How does a protein get a grip on a surface made mostly of polar loops? The site in this story, on dihydrofolate reductase from Alphaproteobacteria, offered acids, amides, lysines and exposed backbone, with a leucine and a few aromatic rings scattered among them. Water is already a good partner for most of those groups, so a binder has to make up for whatever water it displaces.

The target had this sequence: MKKIKHNKFPIVTVAAISDDFIIGDGNKLLWHLPNDLKRLKNITLGNPIIMGRKTYDSIGKPLPGRANIILTNKNSNKDDLKTDKFFVKDFEKAILKANKWIDKNFDKVQKQSKQIFIFGGGEIYKLALDYCIKIELTVVNVKCLNGVYFPTINQQDWGKKLIQKVEGNEKYPSHSFWTYLRKK

The starting binder was an antibody Fv: VH: EVQLVQSGAEVKKPGSSVKVSCKASGGSFRDSFISWVRQAPGQGLEWMGVIIPGNGQTNYAQKFQGRVTITADESTSTAYMELSSLRSEDTAVYYCARNPYSVETYNSLMYWGQGTLVTVSS VL: NFMLTQPHSVSESPGKTVTISCTRSSGSIGSQLVQWYQQRPGSAPTTVIYDNSNRPSGVPDRFSGSIDSSSNSASLTISGLKTEDEADYYCQSREEHAYILVFGGGTKLTVL

Predicted starting complex, target first:
């Protein structure tokens, strides 16, 4: 597992993928899962989230109650302290920004686990996975040939545990929640 | 046990079409990825395309775009590859191949049919 | 689009070790999992390595797979060579953003 110098908090990836490891990409709707959206909001509330520019754009606005840290190479973006929106140019700076935000907002975070969440998309997952101790993964029972793939999860380095299976209906596909924990 | 059994050898004239079948048994046909791979005499393996039988999605190698059509029939657990506008260089053994159903192994062609020789001659 | 380049042939004596390389022309070798197939004359291919380094059931542990990011390549290593290992060997990977599989050109292994 790689480490970021001066990082004090667990790094946790949160993602939803198809059975064949496709991430929901911003160009097409691959699935819609309200239960997963609710779960994601509950897990990340009060903690910093790190995401790529495309993921932020598809959300449309900063998520309330948490730091929104956006990786981008563009120089025209400006931080907004009123909405806790921050732009950084590399992953190490994103992690350091997340650390500073947790330290400054200690009382807000005190009710939640102190963690740094990786929200995607595909490039951000690829950058971050080697630093993560945990993956909270939603596996959606759909098959896709094209899209952005989630990074390889080496089974030698990760234990997995099924948390819940959710039956589908006419409107929503079946899915399951898994927790991956890094071995040593 | 997963098995793939292909249709018999065919001899075709240039300009015609060939349709090779691949009957699958074992595992979930609808949830699998069925690829077609060919091998010309003395040559290497060449991937042609794939189908997901359950939703009909296909991808084709650029070389075969416009000439290859891959289909599947869930009721018979059979995939088909049709190659049109045949030329002599299309003479090859054509294989179907299937991934195992597993989150980690969709890119692996774990199960192979016996091959179907298609000979294109005038 | 990318290519996987393999040596055309390799040869070695029984009991020795060979390594067959597979170099990816563009994109990272580590971005997609690499498979290795064995094909004996007159037979369909069979999988000897999947997902970079895993052996299917029934494949001897003298077959091993690895990747090397610095050379952007994968390797199949066969130790304790036997005459039955004489075959063609193909590596395979896929494109980063689509299910489009790519084979290497193949390597003829001769066991002398």
């Amino acid at each position: 597992m790689k480490k970021i110098k001066h990082n004090k908090f667990p790094i946790v990836t949160v993602a939803a993928i198809s059975d064949d490891f496709i991430i929901g990409d911003g160009n097409k709707l691959l699935w819609h899962l309200p239960n997963d959206l609710k779960r994601l909001k509950n897990i990340t509330l009060g903690n910093p989230i790190i995401m790529g520019r495309k993921t932020y754009d598809s959300i449309g606005k900063p998520l309330p109650g948490r730091a929104n840290i956006i990786l981008t190479n563009k120089n025209s973006n400006k931080d907004d302290l009123k909405t806790d929106k921050f732009f950084v140019k590399d992953f190490e700076k994103a992690i350091l920004k997340a650390n500073k935000w947790i330290d400054k907002n200690f009382d807000k975070v005190q009710k939640q686990s102190k963690q740094i969440f990786i929200f995607g998309g595909g490039e951000i997952y690829k950058l971050a996975l080697d630093y993560c101790i945990k993956i909270e993964l939603t596996v959606v029972n759909v098959k896709c040939l094209n899209g952005v793939y989630f990074p390889t999860i080496n089974q030698q380095d990760w234990g997995k545990k099924l948390i819940q299976k959710v039956e589908g209906n006419e409107k929503y596909p079946s899915h399951s929640f898994w927790t991956y924990l890094r071995k040593k | 046990e997963v098995q793939l059994v292909q249709s018999g050898a065919e001899v075709k004239k240039p300009g015609s079409s060939v349709k090779v079948s691949c009957k699958a048994s074992g595992g979930s046909f609808r949830d699998s990825f069925i690829s077609w791979v060919r091998q010309a005499p003395g040559q290497g393996l060449e991937w042609m395309g794939v189908i997901i039988p359950g939703n009909g999605q296909t991808n084709y190698a650029q070389k075969f775009q416009g000439r290859v059509t891959i289909t599947a029939d869930e009721s018979t657990s059979t995939a088909y590859m049709e190659l049109s506008s045949l030329r002599s260089e299309d003479t090859a053994v054509y294989y179907c191949a299937r991934n195992p159903y597993s989150v980690e192994t969709y890119n692996s062609l774990m199960y192979w049919g016996q091959g179907t020789l298609v000979t294109v001659s005038s | 689009n990318f290519m996987l380049t393999q040596p055309h042939s390799v040869s070695e004596s029984p009991g020795k070790t060979v390594t067959i390389s597979c170099t990816r022309s563009s994109g990272s070798i580590g971005s997609q999992l690499v498979q290795w197939y064995q094909q004996r004359p007159g037979s369909a291919p069979t999988t000897v390595i999947y997902d970079n380094s895993n052996r299917p059931s029934g494949v001897p542990d003298r077959f091993s797979g690895s990747i090397d990011s610095s050379s952007n390549s994968a390797s199949l290593t066969i130790s304790g060579l036997k005459t039955e290992d004489e075959a063609d060997y193909y590596c395979q990977s896929r494109e980063e953003h689509a299910y489009i599989l790519v084979f290497g050109g193949g390597t003829k292994l001769t066991v002398l």

Every structure and outcome here came from computation, and no affinity was measured. I'll mark heavy-chain residues H: and light-chain residues L:, leaving target residues without a prefix. Numbering runs sequentially along each chain and follows no antibody scheme. A script chose the mutations and applied them to the best design so far, which I'll call the incumbent.

In the starting model, H:F33, H:V50, H:I52 and L:Y99 gathered around the target's L145, while H:N55 and H:Q57 hydrogen-bonded to the backbone of the same loop. Elsewhere, H:E104 formed a salt bridge with K160, and L:R94 lay against Y149.

The first mutant, H:Q57N, underperformed the starting design in silico. In CDR-H2, the glutamine had hydrogen-bonded to the backbone of K143 and L145 and rested against L145. With asparagine, the complex could not be modelled reliably. Asparagine keeps the amide but is shorter by a methylene, so a reasonable inference is that reach mattered here.

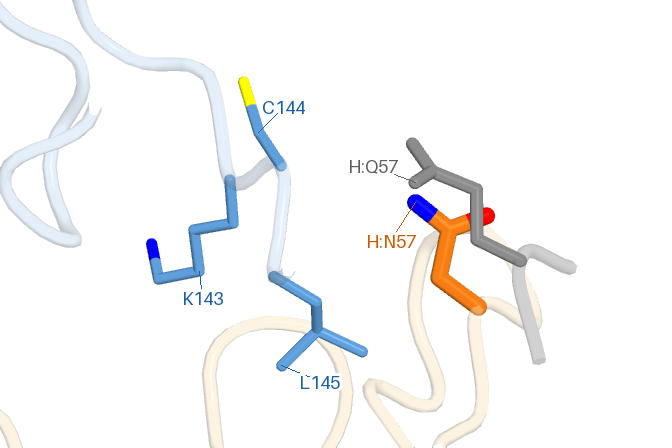
H:Q57N is shown near target K143, C144 and L145, with the old side chain gray, the new one orange and the target's residues blue. Throughout, dashed lines are the polar contacts of just the one model drawn; only those that persist from model to model count as bonds in the text.

Next came H:F33W + H:Q57Y + H:E104K + L:R94W, which also underperformed. It gave no trustworthy pose, so we can only consider what was replaced. H:F33 had touched D20, K143 and L145, while H:Q57 and L:R94 had supplied hydrogen bonds, and all three received bulkier aromatic side chains. H:E104 had engaged Q155 and K160, and a lysine there could have turned attraction to K160 into repulsion. Any of these changes might have been responsible.

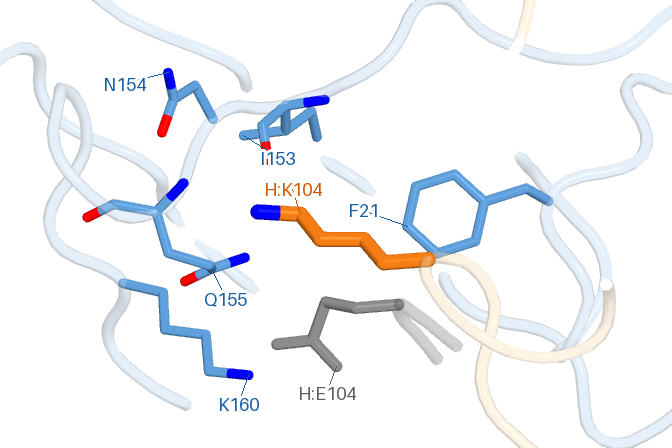
H:E104K is shown with the mutant laid onto the earlier design's pose, beside target F21, I153, N154, Q155 and K160.

With H:F33W + H:N59T + L:A98H + L:Y99V, the result was again underperformance in silico. H:N59 had hydrogen-bonded to N146 and, like H:F33 and L:Y99, had leaned on L145, whereas L:A98 had only grazed that loop. The mutant's placement was uncertain. Reshaping several sides of the pocket around L145 may have spoiled the fit, though no single mutation could be blamed.

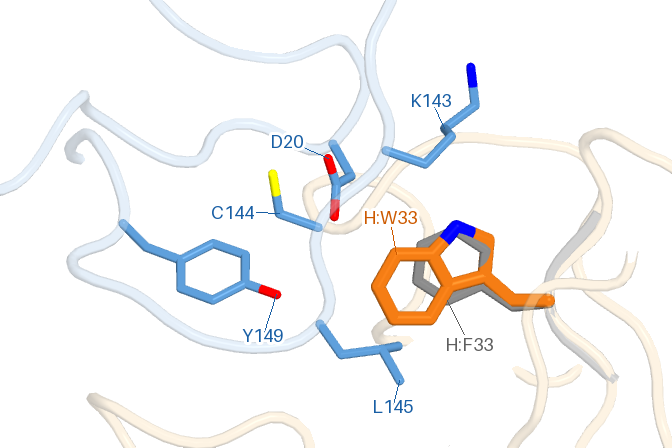
H:F33W is superimposed on the earlier design's pose, with target D20, K143, C144, L145 and Y149.

The single mutation H:I52L outperformed the starting design by a wide margin in silico. Isoleucine at this CDR-H2 position had contacted K143 and L145, and leucine kept both while adding C144. Its neighbours adjusted too. H:N55 gained a hydrogen bond to the C144 backbone, H:Q57 exchanged its backbone bonds for a bond to N146, and H:N59 came away from L145.

Leucine and isoleucine are isomers, so this was a change of shape at constant size. Moving the branch one carbon outward probably let the two loops settle together differently. H:I52L was carried forward in the new incumbent.

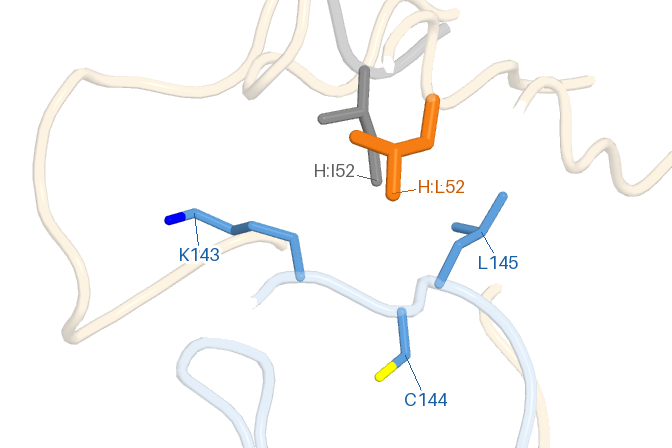
H:I52L is shown beside target K143, C144 and L145.

On that background, H:V50L + H:L52F + H:Y106F + L:Y99F underperformed heavily. H:V50, H:L52 and L:Y99 had all pressed against L145, and H:Y106 had lain across D19, D20 and K143. No dependable complex emerged. Enlarging adjacent side chains may have crowded L145, but that effect could not be separated from the removal of the tyrosine hydroxyls.

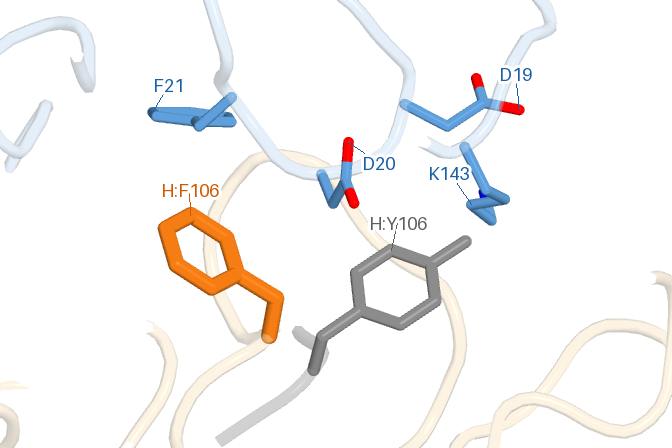
H:Y106F is shown with target D19, D20, F21 and K143.

The mutant H:D31S + H:I51M + H:L52D + H:V103K likewise underperformed by a large margin in silico. H:D31 and H:I51 had hardly met the target, whereas H:L52 had sat against K143, C144 and L145, and H:V103 against D19. The new contacts could not be established. Both of those nonpolar side chains became charged, and burying an aspartate beside a leucine is usually costly, which offers one plausible explanation.

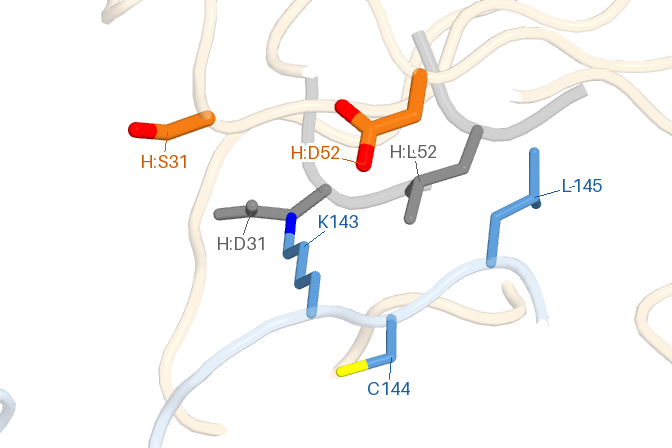
H:L52D and H:D31S are shown near target K143, C144 and L145.

Then came H:D31N + H:L52V + H:Y106P + L:Q32R, which outperformed the incumbent in silico. In CDR-H1, the aspartate had merely brushed K143, but H:N31 hydrogen-bonded to the backbone of N141 and K143 and to the N141 side chain. An amide can donate hydrogen bonds as well as accept them, which a carboxylate cannot. H:V52 kept K143 and L145 but let go of C144, and H:P106 retained only D19 among the tyrosine's partners. In CDR-L1, L:R32 lay against F21, where the glutamine had instead bonded to T152.

The whole pose shifted. H:N55 returned from the C144 backbone to that of K143, H:Q57 regained the L145 backbone, H:V103 met N141, and both H:Q57 and H:N59 lost their bonds to N146. The gain belonged to the four mutations as a group, and all were carried forward in the new incumbent.

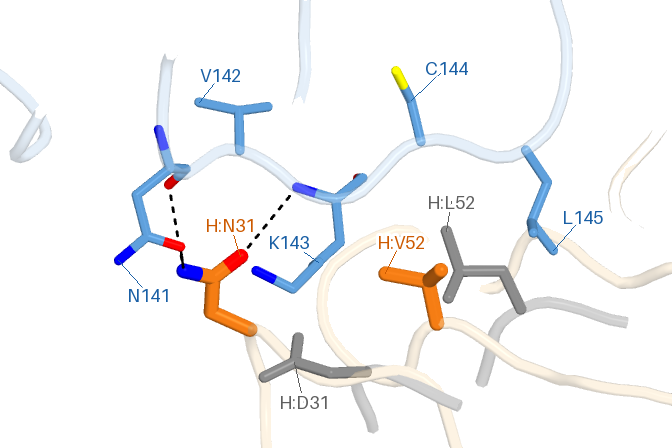
H:L52V and H:D31N are shown along target N141, V142, K143, C144 and L145.

Against this design, H:F33Y + H:N107T + L:A98L + L:Y99G strongly underperformed. H:Y33 kept the phenylalanine's contacts and added hydrogen bonds to D20 and the C144 backbone, while L:L98 reached D20, F21 and Y149, far more than alanine had. But H:T107 lost the asparagine's bond to D20, and L:G99 scarcely reached L145, where tyrosine had covered both it and D20. In addition, H:N31 lost its backbone bonds and H:V103 left N141. The new contacts apparently did not repay the loss of the established ones.

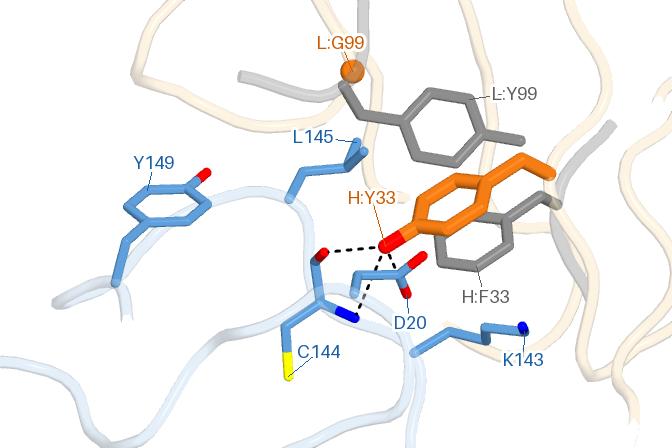
H:F33Y and L:Y99G are shown with target D20, K143, C144, L145 and Y149.

H:Q57I, tried alone, underperformed the incumbent severely in silico. The glutamine had both touched L145 and hydrogen-bonded to its backbone, and the mutant could not be placed with confidence. An isoleucine side chain can supply nonpolar surface but no hydrogen bond. Taken with the earlier asparagine, this suggested that the position needed length and a polar tip together.

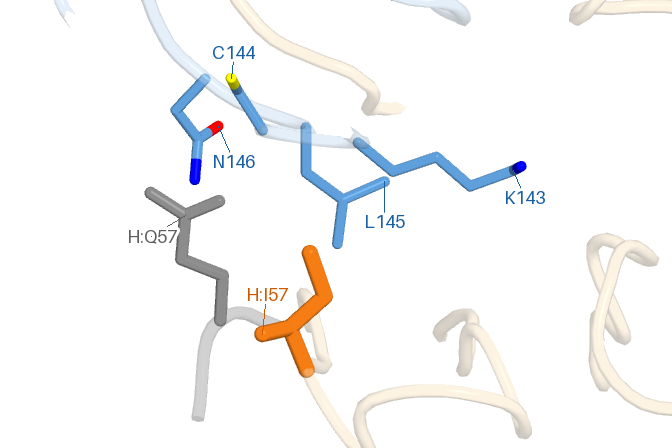
H:Q57I is shown beside target K143, C144, L145 and N146.

Nearby in CDR-H2, H:N55Q also underperformed by a long way. The asparagine had bonded to the K143 backbone, and with glutamine the prediction yielded no reliable arrangement. Presumably the extra methylene carried the amide out of position. Notice that shortening H:Q57 and lengthening H:N55 had both been costly, although each looked conservative on paper.

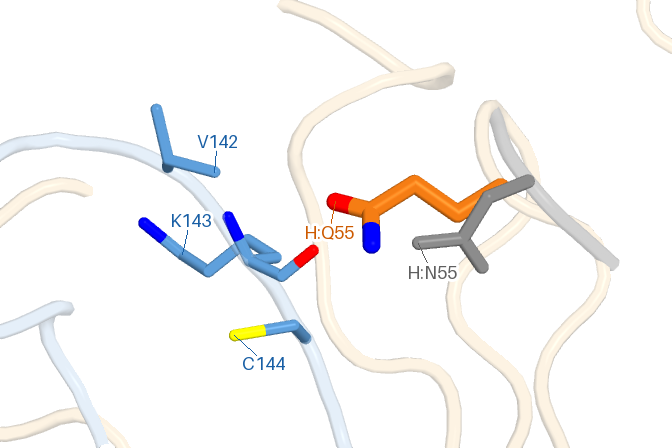
H:N55Q is overlaid on the earlier design's pose, with target V142, K143 and C144.

For H:N31F, the outcome was a large underperformance in silico. The asparagine's hydrogen bonds to N141 and K143 disappeared, and the phenylalanine made only glancing contact with K143. The ring had no way to replace those bonds, and it seems to have found little nonpolar surface in compensation.

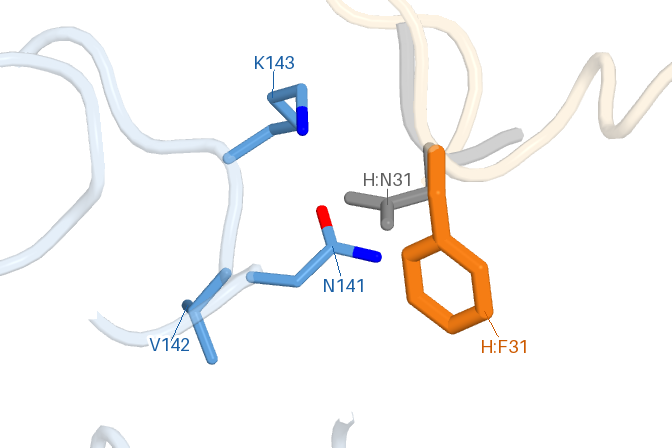
H:N31F is shown near target N141, V142 and K143.

The combination H:N31D + H:Q57E + L:R32M + L:H97K greatly underperformed the incumbent. H:N31 and H:Q57 had bonded to target backbone, L:R32 had rested on F21, and L:H97 had touched Y149 while bonding to T152. There was no credible pose to inspect. Turning the amides into acids removed their side-chain donors and probably made them harder to bury, but the light-chain mutations may have contributed as well.

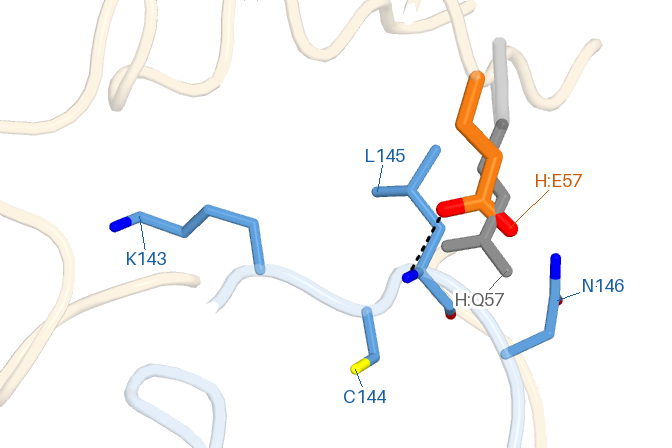
H:Q57E is shown with target K143, C144, L145 and N146.

In the light chain, L:R32Y underperformed sharply in silico. The arginine had lain against F21, whereas the tyrosine only skimmed T152. The losses spread further: H:P106 left D19, H:N107 lost its bond to D20, and L:E96 no longer rested against T152. You might expect one aromatic ring to suit another, but arginine's long, flexible side chain apparently fitted this geometry better.

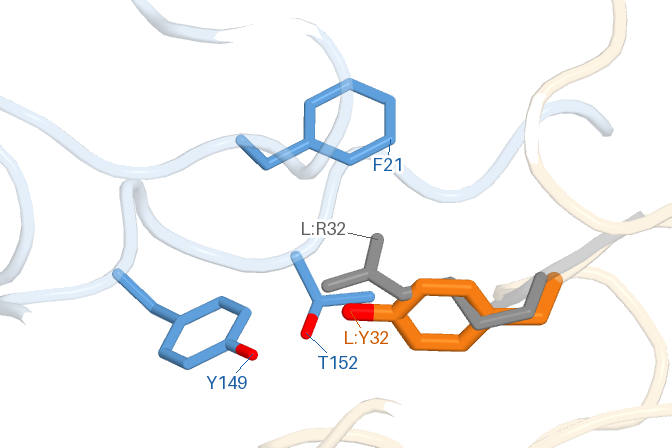
L:R32Y is shown beside target F21, Y149 and T152.

Back in CDR-H1, H:N31Y underperformed the incumbent by a wide margin. Like phenylalanine, tyrosine gave up the asparagine's hydrogen bonds for a faint touch on K143, and H:V103 also lost contact with N141. Adding a hydroxyl did not rescue the ring, which supported the inference that a compact amide suited this spot.

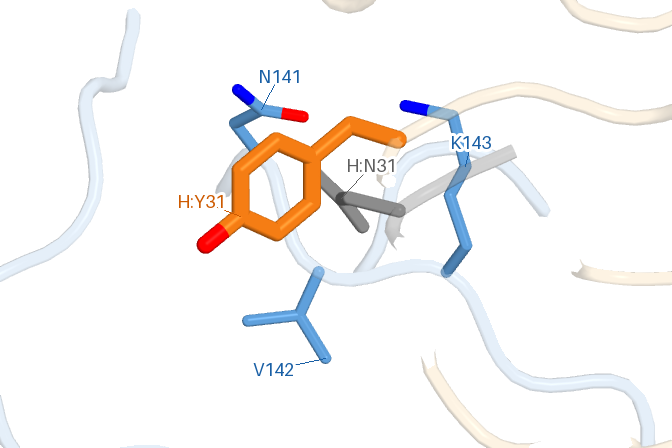
H:N31Y is shown with target N141, V142 and K143.

The best design overall therefore carried H:D31N + H:I52V + H:Y106P + L:Q32R relative to the start, having reached H:V52 by way of leucine. It far outperformed the starting design in silico, and its interface was predicted with moderate confidence.

This was its sequence: VH: EVQLVQSGAEVKKPGSSVKVSCKASGGSFRNSFISWVRQAPGQGLEWMGVIVPGNGQTNYAQKFQGRVTITADESTSTAYMELSSLRSEDTAVYYCARNPYSVETPNSLMYWGQGTLVTVSS VL: NFMLTQPHSVSESPGKTVTISCTRSSGSIGSRLVQWYQQRPGSAPTTVIYDNSNRPSGVPDRFSGSIDSSSNSASLTISGLKTEDEADYYCQSREEHAYILVFGGGTKLTVL

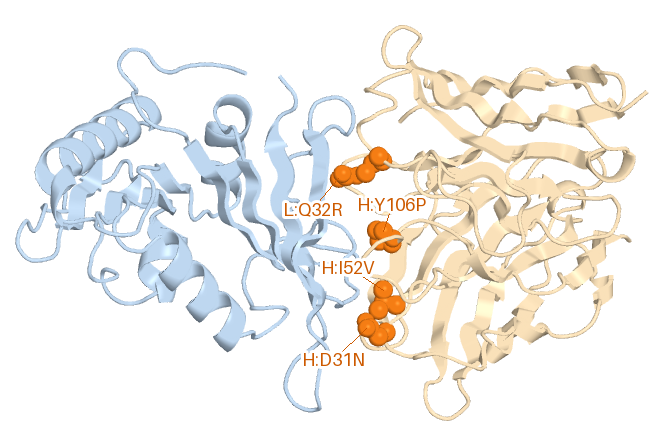
The whole final complex is shown with the target pale blue, the binder pale orange and the side chains that differ from the start as orange spheres.

So what did this target want from a binder? The predictions favored a fitted, largely nonpolar pocket around L145, built from H:F33, H:V50, H:V52 and L:Y99. Heavy-chain position 52 did well with a modest aliphatic side chain: leucine helped on its own, while valine was tested only in company.

Along the target's backbone from N141 to L145, the predictions favored neutral amides of particular lengths, namely H:N31, H:N55 and H:Q57. They also preferred L:R32 to tyrosine beside F21. Further support in the final model came from H:N107 and L:R94 at D20, H:E104 at K165 and W178, and L:E96 and L:H97 at T152, although none of those positions was tested alone.

The changes to avoid, on this computed evidence, were aromatic rings in place of H:N31, a longer amide at H:N55, and a shorter or nonpolar side chain at H:Q57. The combined mutants also argued, less directly, against crowding, charging or hollowing out the pocket around L145.